# Side-chain edits at the interface of a minibinder and a CdiI immunity protein

The surface covered by the binder comprised aromatic and small helical residues, bordered by polar loops and charged side chains. It belonged to a CdiI immunity protein domain-containing protein from Enterobacterales.

Target sequence: MKIENVRYLLGCYFHQDWDCEASTDEGIMRLFVEKEQPEKVMLLKKEFEEILNSGEELTEDFLYENNGYYSPSADGLTVLQWFKKLNEAL

Starting minibinder, 89 residues: SSYYYRLIEKGYDSPALEDLVDFLEDNGFEDHQIKRAINLILFSDISDDNKDRAFERAIEVFEDDYEYYKDIDDMVLDVIEEYEELEAQ

Structure prediction before any mutation:
């Protein structure tokens, strides 16, 4: 299962100071769509769909291991619920 | 900077990377801008050798052409695309 575009999103757009760049995770996703080529947006959507369809439970450790600094649990979401939310914002 | 030391802890130790961080600091970029610029290259799909070349190339493009880019993100993404095209040949 490919996750390279998910890792890219986390490391580049949800880095330690992401909230200097947008006030919300949806704002970060708008920035991603603005900056990145349509092909990368499409590949990211495919990766989210494969993860969501896999049934594999992910924890917030997965986010930190992939250089992401957003905490879905602070919003009452699991990691998979958060990925679904991000995918819908694409 | 502390950002550079965190990258060393994660195994990203490259003279070219260090040079780009120092260059962007000297040119007045804020930490969050530098973090994204570096991470765009680090987490791209290009080869490790071409990541080192991209760090060096970004300095060159900045000195020659930065005025034609909206921001550092756009410039760095253009540098990455250059190497993506070379690798697709």
């Amino acid at each position: 299962m490919k996750i390279e575009n998910v890792r890219y999103l986390l490391g580049c757009y949800f880095h330690q100071d992401w909230d200097c760049e947008a006030s919300t995770d949806e704002g970060i996703m708008r920035l991603f769509v603005e900056k990145e080529q349509p092909e990368k947006v499409m590949l990211l959507k495919k990766e989210f769909e494969e993860i969501l369809n896999s049934g594999e439970e992910l924890t917030e450790d997965f986010l930190y291991e992939n250089n992401g600094y957003y905490s879905p649990s602070a919003d009452g979401l699991t990691v998979l619920q958060w990925f679904k939310k991000l995918n819908e914002a694409l | 900077s502390s950002y550079y030391y965190r990258l060393i802890e994660k195994g990203y130790d490259s003279p070219a990377l260090e040079d780009l961080v120092d260059f962007l600091e000297d040119n007045g970029f804020e930490d969050h801008q530098i973090k994204r610029a570096i991470n765009l290259i680090l987490f791209s799909d290009i080869s490790d050798d071409n990541k080192d070349r991209a760090f060096e190339r970004a300095i060159e493009v900045f000195e020659d052409d930065y005025e034609y880019y909206k921001d550092i993100d756009d410039m760095v993404l253009d540098v990455i695309e250059e190497y993506e095209e070379l690798e697709a040949q």

All structures and outcomes described here were computed and remain unverified by experiment. Each design was compared with the baseline, the best design up to that point, and its edits were discarded unless stated otherwise. Residues belong to the binder unless marked as the target's.

## Helix 3 and the flanking charges

The first design combined His32Glu and Phe43Tyr in helix 3. His32 had touched target Cys20 and hydrogen-bonded to target Glu21, while Phe43 lay against target Tyr8, Gly11, Cys12 and Asn67. Computed binding fell sharply, and the binder could not be placed reliably. Repulsion from target Glu21 or burial of the new hydroxyl may have been responsible.

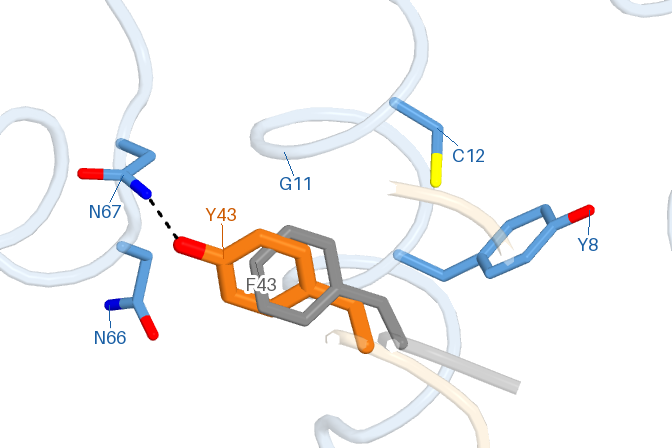
Phe43Tyr beside target Tyr8, Gly11, Cys12 and Asn67, with the old side chain gray, the new one orange and target residues blue. Here and below, any dashes link polar atoms that lie close in one sampled model; a bond that most other predictions lack is treated as absent in the text.

Asn39Pro, Leu40Ser and Leu77Asn came together. Asn39 had hydrogen-bonded to the target Gly11 backbone, Leu40 touched target Tyr8 and Cys12, and Leu77, in helix 5, touched target Lys35. The design scored far below the baseline, with no dependable complex. Proline probably disturbed helix 3, while the polar replacements removed hydrophobic surface.

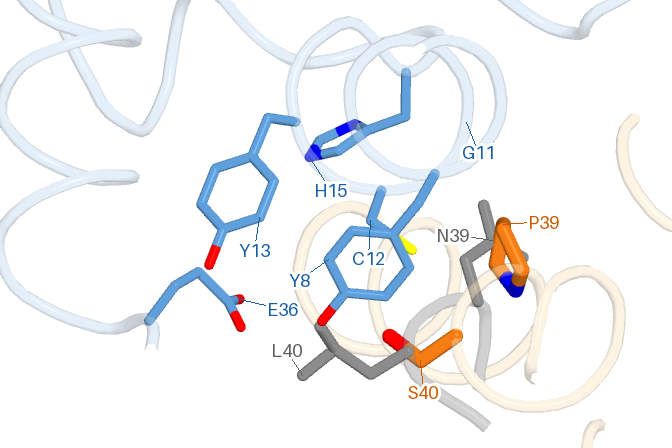
Asn39Pro and Leu40Ser near target Tyr8, Gly11 and Cys12.

Asp71Arg and Asp74Gly replaced a loop residue and a helix 5 residue, both salt-bridged to target Lys35. The pair was predicted to be severely damaging. The binding geometry became uncertain, plausibly because a positive charge now faced the lysine in place of its acidic partners.

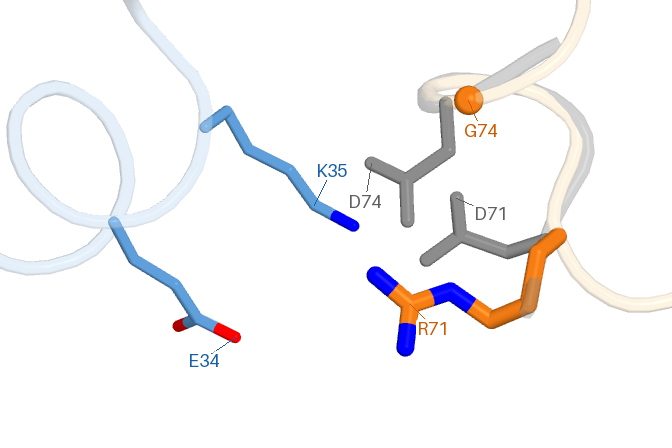
Asp71Arg and Asp74Gly, overlaid on the earlier pose, near target Glu34 and Lys35.

In helix 5, Leu77Tyr and Glu81His altered residues that had touched target Lys35 and grazed target Gln37, respectively. The modelled interface deteriorated greatly. Tyr77 hydrogen-bonded to target Tyr13 and Glu36, and Asp73 gained a salt bridge to target Lys35. However, His32 lost its hydrogen bond and Lys70 and Asp74 their salt bridges, which may have outweighed the gains.

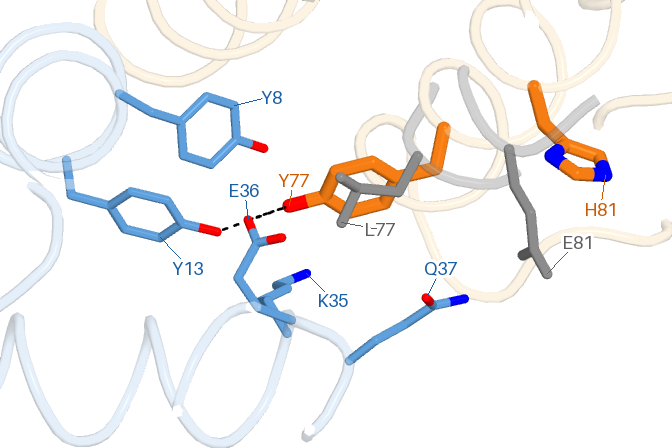
Leu77Tyr and Glu81His near target Tyr13, Lys35, Glu36 and Gln37.

Phe43Gln alone replaced the ring covering target Tyr8, Gly11, Cys12 and Asn67. It was predicted to diminish binding greatly, and no reliable arrangement emerged. Glycine leaves room for a broad side chain to approach, and a flexible amide probably filled that space poorly.

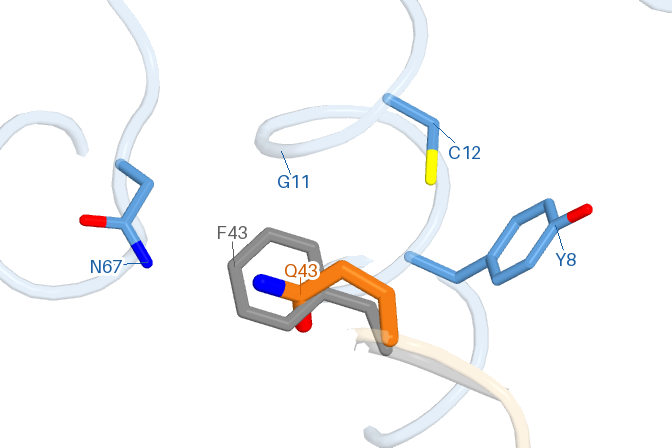
Phe43Gln beside target Tyr8, Gly11, Cys12 and Asn67.

Leu40Tyr changed the helix 3 residue resting against target Tyr8 and Cys12. Computed binding went up, and the edit entered the baseline. Tyr40 kept both contacts and reached target Tyr13 with a hydrogen bond, suggesting that a long aromatic with a polar tip suited the site. Arg36 also gained contact with target Cys12, and Asp73 replaced Asp74 in bridging to target Lys35.

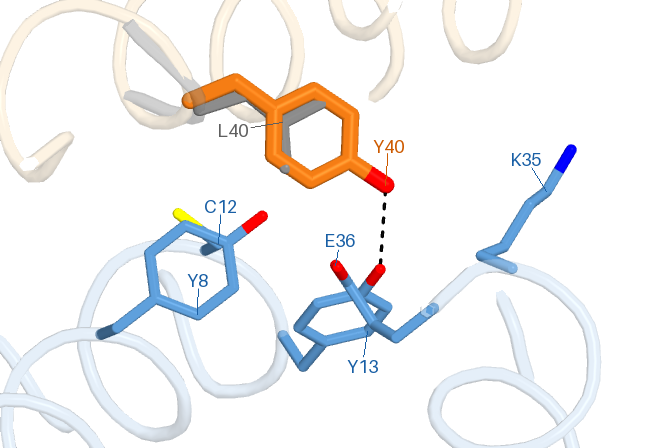
Leu40Tyr beside target Tyr8, Cys12 and Tyr13.

His32Ile, Gln33Phe and Phe43Thr spanned helix 3. His32 had bonded to target Glu21, Gln33 only brushed it, and Phe43 covered target Gly11 and Cys12. The design scored far below the baseline and had no trustworthy placement. Losing either the hydrogen bond or the Phe43 ring could have contributed.

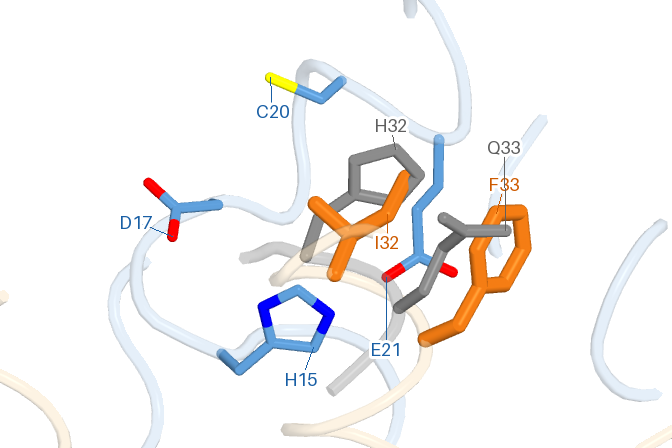
His32Ile and Gln33Phe near target Cys20 and Glu21.

Leu77Asn was then tested alone, replacing a leucine that now only skimmed target Tyr8, Lys35 and Glu36. Computed binding dropped steeply. Asn77 made no lasting contact, His32 lost its hydrogen bond, and Asp73 no longer nestled against target Lys35. The leucine may have supported neighbouring contacts indirectly.

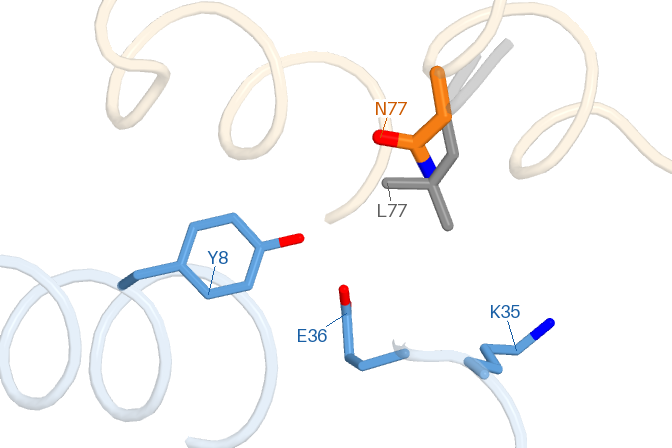
Leu77Asn near target Tyr8, Lys35 and Glu36.

## The polar rim and the supporting scaffold

Pro15Glu changed a helix 2 residue without persistent target contact, while Lys35Glu reversed a helix 3 charge paired with target Asp17. Together they were predicted to boost binding, and both were kept. Glu35 hydrogen-bonded to target His15, and Phe43 reached target Arg7. These gains may have offset the like charge near target Asp17, although neither edit was isolated.

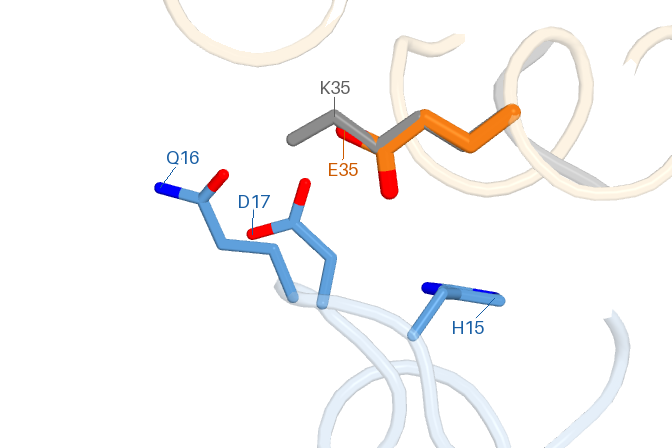
Lys35Glu beside target His15, Gln16 and Asp17.

Ile38Val and Ile80Val shortened residues in helices 3 and 5 that had no consistent target partner. They were predicted to be tolerated, scoring about level with the baseline, and were not retained. Neither valine engaged the target, and Phe43 lost contact with target Arg7 at little apparent cost.

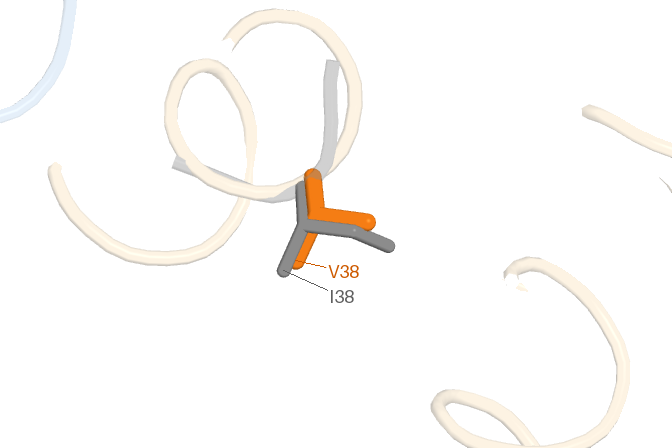
Ile38Val, with no target residue close enough to draw.

Lys10Ile, His32Arg and Leu77Phe followed. Lys10, in helix 1, had grazed target Tyr64 and Glu65, His32 met target Cys20 and Glu21, and Leu77 skimmed target Tyr8, Lys35 and Glu36. The modelled interface deteriorated markedly. Ile10 touched target Glu65, Phe77 remained peripheral, and Arg32 formed a salt bridge with target Glu21. The histidine's close fit was lost, as was Arg36's contact with target Cys12, perhaps outweighing these additions.

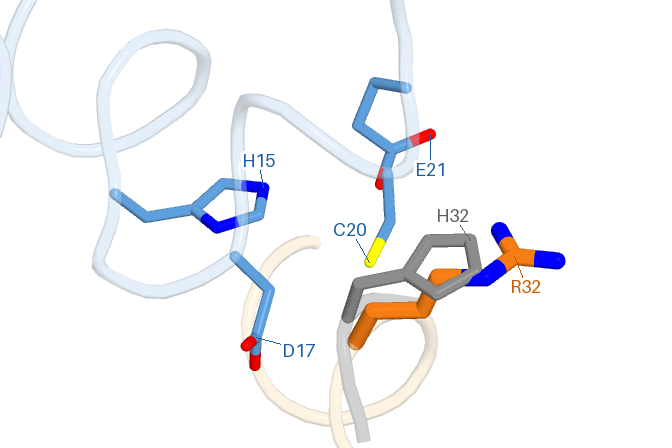
His32Arg near target Cys20 and Glu21.

Asp13Leu, Val21Leu and Ile38Val altered a loop, helix 2 and helix 3 at positions lacking stable target contacts. The design scored above the baseline and replaced it. None of the new residues engaged the target, so contacts did not explain the gain; better packing within the binder was one possibility.

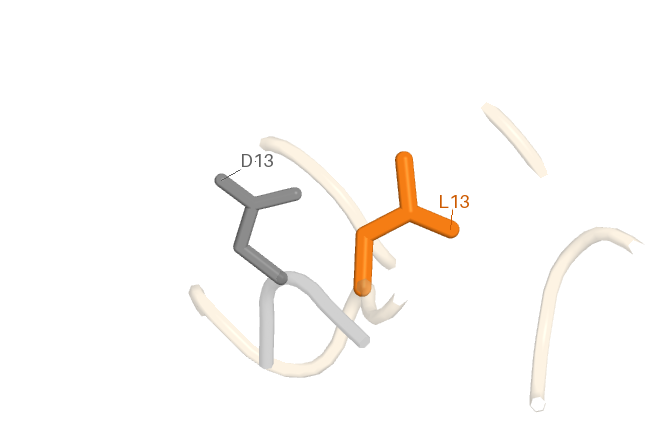
Asp13Leu, with no target residue close enough to draw.

## The central patch and its borders

Asp31Glu, Phe43Ser and Leu77Lys changed a helix 3 residue grazing target Asp17, the ring over target Gly11, Cys12 and Asn67, and the leucine near target Glu36. Computed binding went down sharply. Lys77 formed a salt bridge with target Glu36, but Glu31 sat near the like charge of target Asp17, and Ser43 scarcely reached the surface. Lost aromatic coverage was a likely contributor.

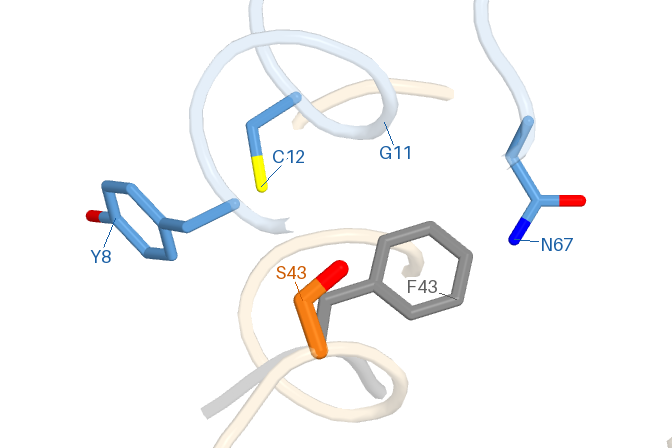
Phe43Ser near target Tyr8, Gly11, Cys12 and Asn67.

Ser2Lys, Asn39Tyr and Asp45Leu replaced a helix 1 serine brushing target Gln16, the asparagine bonded to target Gly11, and a loop aspartate near target Glu4. The combination was predicted to be highly damaging and left the binder's position unresolved. Tyrosine may have been too bulky for such a close approach to the target backbone.

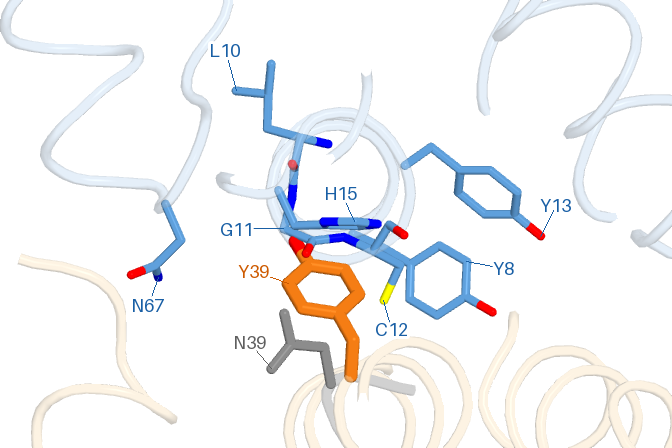
Asn39Tyr, overlaid on the earlier pose, near target Gly11 and Cys12.

Arg36Gln was paired with Phe43Met. Arg36 had lain along target Cys12 and Tyr13 and bridged to target Glu21, while Phe43 covered target Gly11, Cys12 and Asn67. The pair scored far below the baseline. Gln36 hydrogen-bonded to target His15 and the target Cys12 backbone, and Met43 touched target Tyr8, Gly11 and Cys12. These contacts apparently could not replace the salt bridge and ring together.

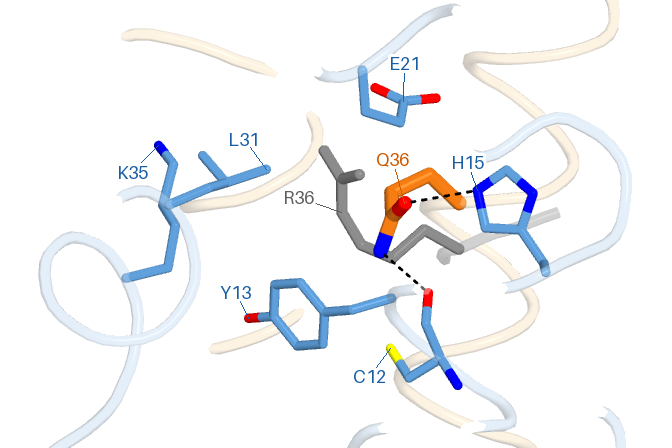
Arg36Gln near target Cys12, Tyr13, His15 and Glu21.

Arg6Pro and Glu35Gln changed residues hydrogen-bonded to target Gln16 and His15, respectively. They were predicted to diminish binding. Gln35 bonded to target His15, Asp17 and the Gln16 backbone, whereas Pro6 merely grazed target Asn67. Losing the arginine contact or distorting helix 1 may have outweighed the added bonds.

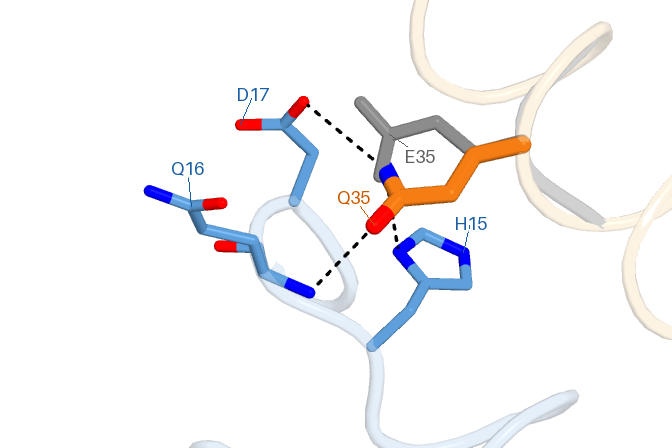
Glu35Gln beside target His15, Gln16 and Asp17.

Asp71Tyr alone replaced the loop carboxylate paired with target Lys35. The modelled interface deteriorated severely. Tyr71 found no stable partner, and the bridge from Lys70 to target Glu34 also disappeared, suggesting that the adjacent charge pairs supported each other.

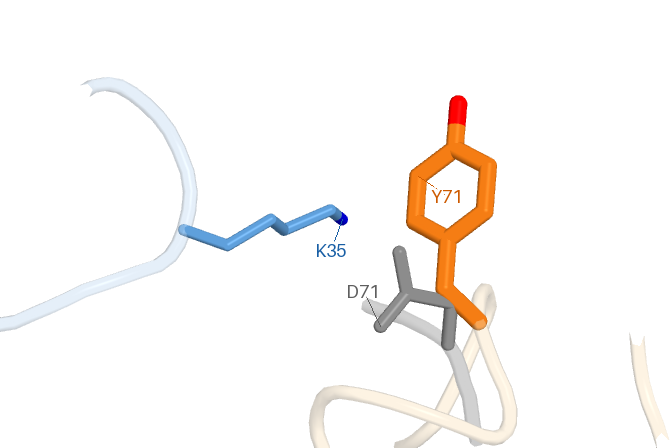
Asp71Tyr near target Lys35.

Phe43Val, Lys70Ala and Leu77Arg replaced the ring over target Gly11, the lysine paired with target Glu34, and the leucine near target Glu36. Computed binding went down. Val43 touched target Tyr8 and Cys12, Ala70 had no partner, and His32 lost its hydrogen bond. Arg77 bridged to target Glu36 and bonded to the target Lys35 backbone, perhaps compensating in part.

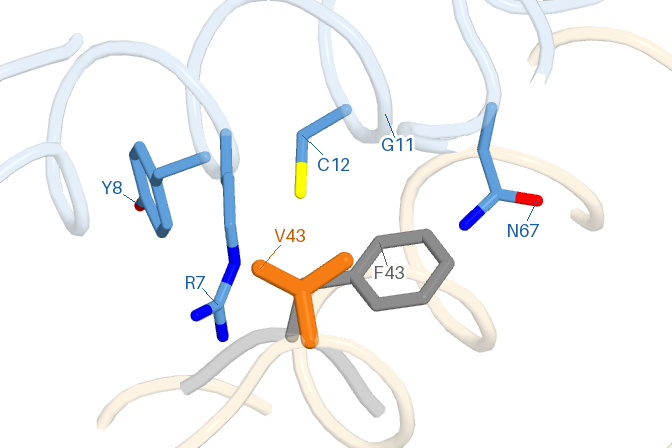
Phe43Val near target Tyr8, Gly11 and Cys12.

Tyr40Ile replaced the ring spanning target Tyr8, Cys12 and Tyr13. It scored far below the baseline. Ile40 reached only target Cys12 and offered no hydrogen bond. Together with the earlier leucine comparison, this suggested that hydrophobicity alone could not match tyrosine's reach and hydroxyl.

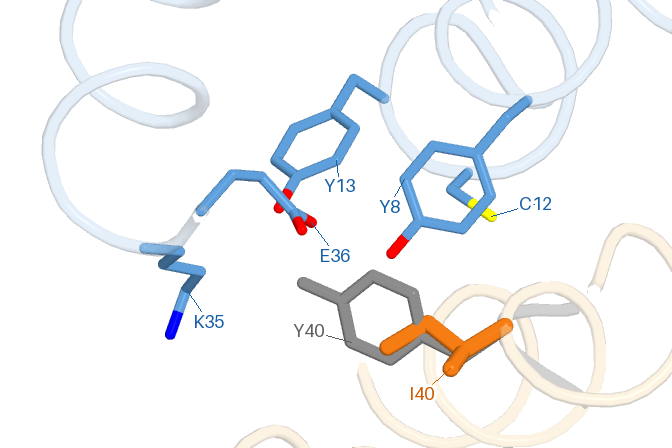
Tyr40Ile beside target Tyr8, Cys12 and Tyr13.

## The interface as a whole

The best design carried Asp13Leu, Pro15Glu, Val21Leu, Lys35Glu, Ile38Val and Leu40Tyr. It scored far above the starting design, with a confidently predicted interface.

Final sequence: SSYYYRLIEKGYLSEALEDLLDFLEDNGFEDHQIERAVNYILFSDISDDNKDRAFERAIEVFEDDYEYYKDIDDMVLDVIEEYEELEAQ

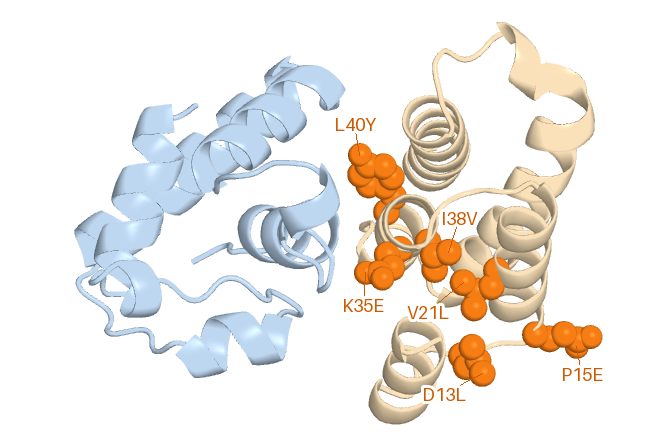
The final complex, with the target pale blue, the binder pale orange and side chains that differ from the start as orange spheres.

The predictions favored a helix presenting two aromatics to the central patch: tyrosine at position 40, reaching target Tyr13, and phenylalanine at 43, covering target Gly11 and Cys12. The best design also kept a compact Asn39 against the target backbone and His32 and Arg36 against target Glu21, although these were only edited in combination. At the edges, the predictions favored Lys70 opposite target Glu34 and acidic Asp71 and Asp73 around target Lys35, with less direct support for Arg6 and Glu35 bonding to target Gln16 and His15.

The models disfavored replacing either aromatic, removing the charge at position 71, or substituting Leu77 despite its light contacts. Designs that introduced proline into contacting helices also scored lower. New hydrogen bonds or salt bridges often failed to raise predicted binding when established contacts were lost alongside them.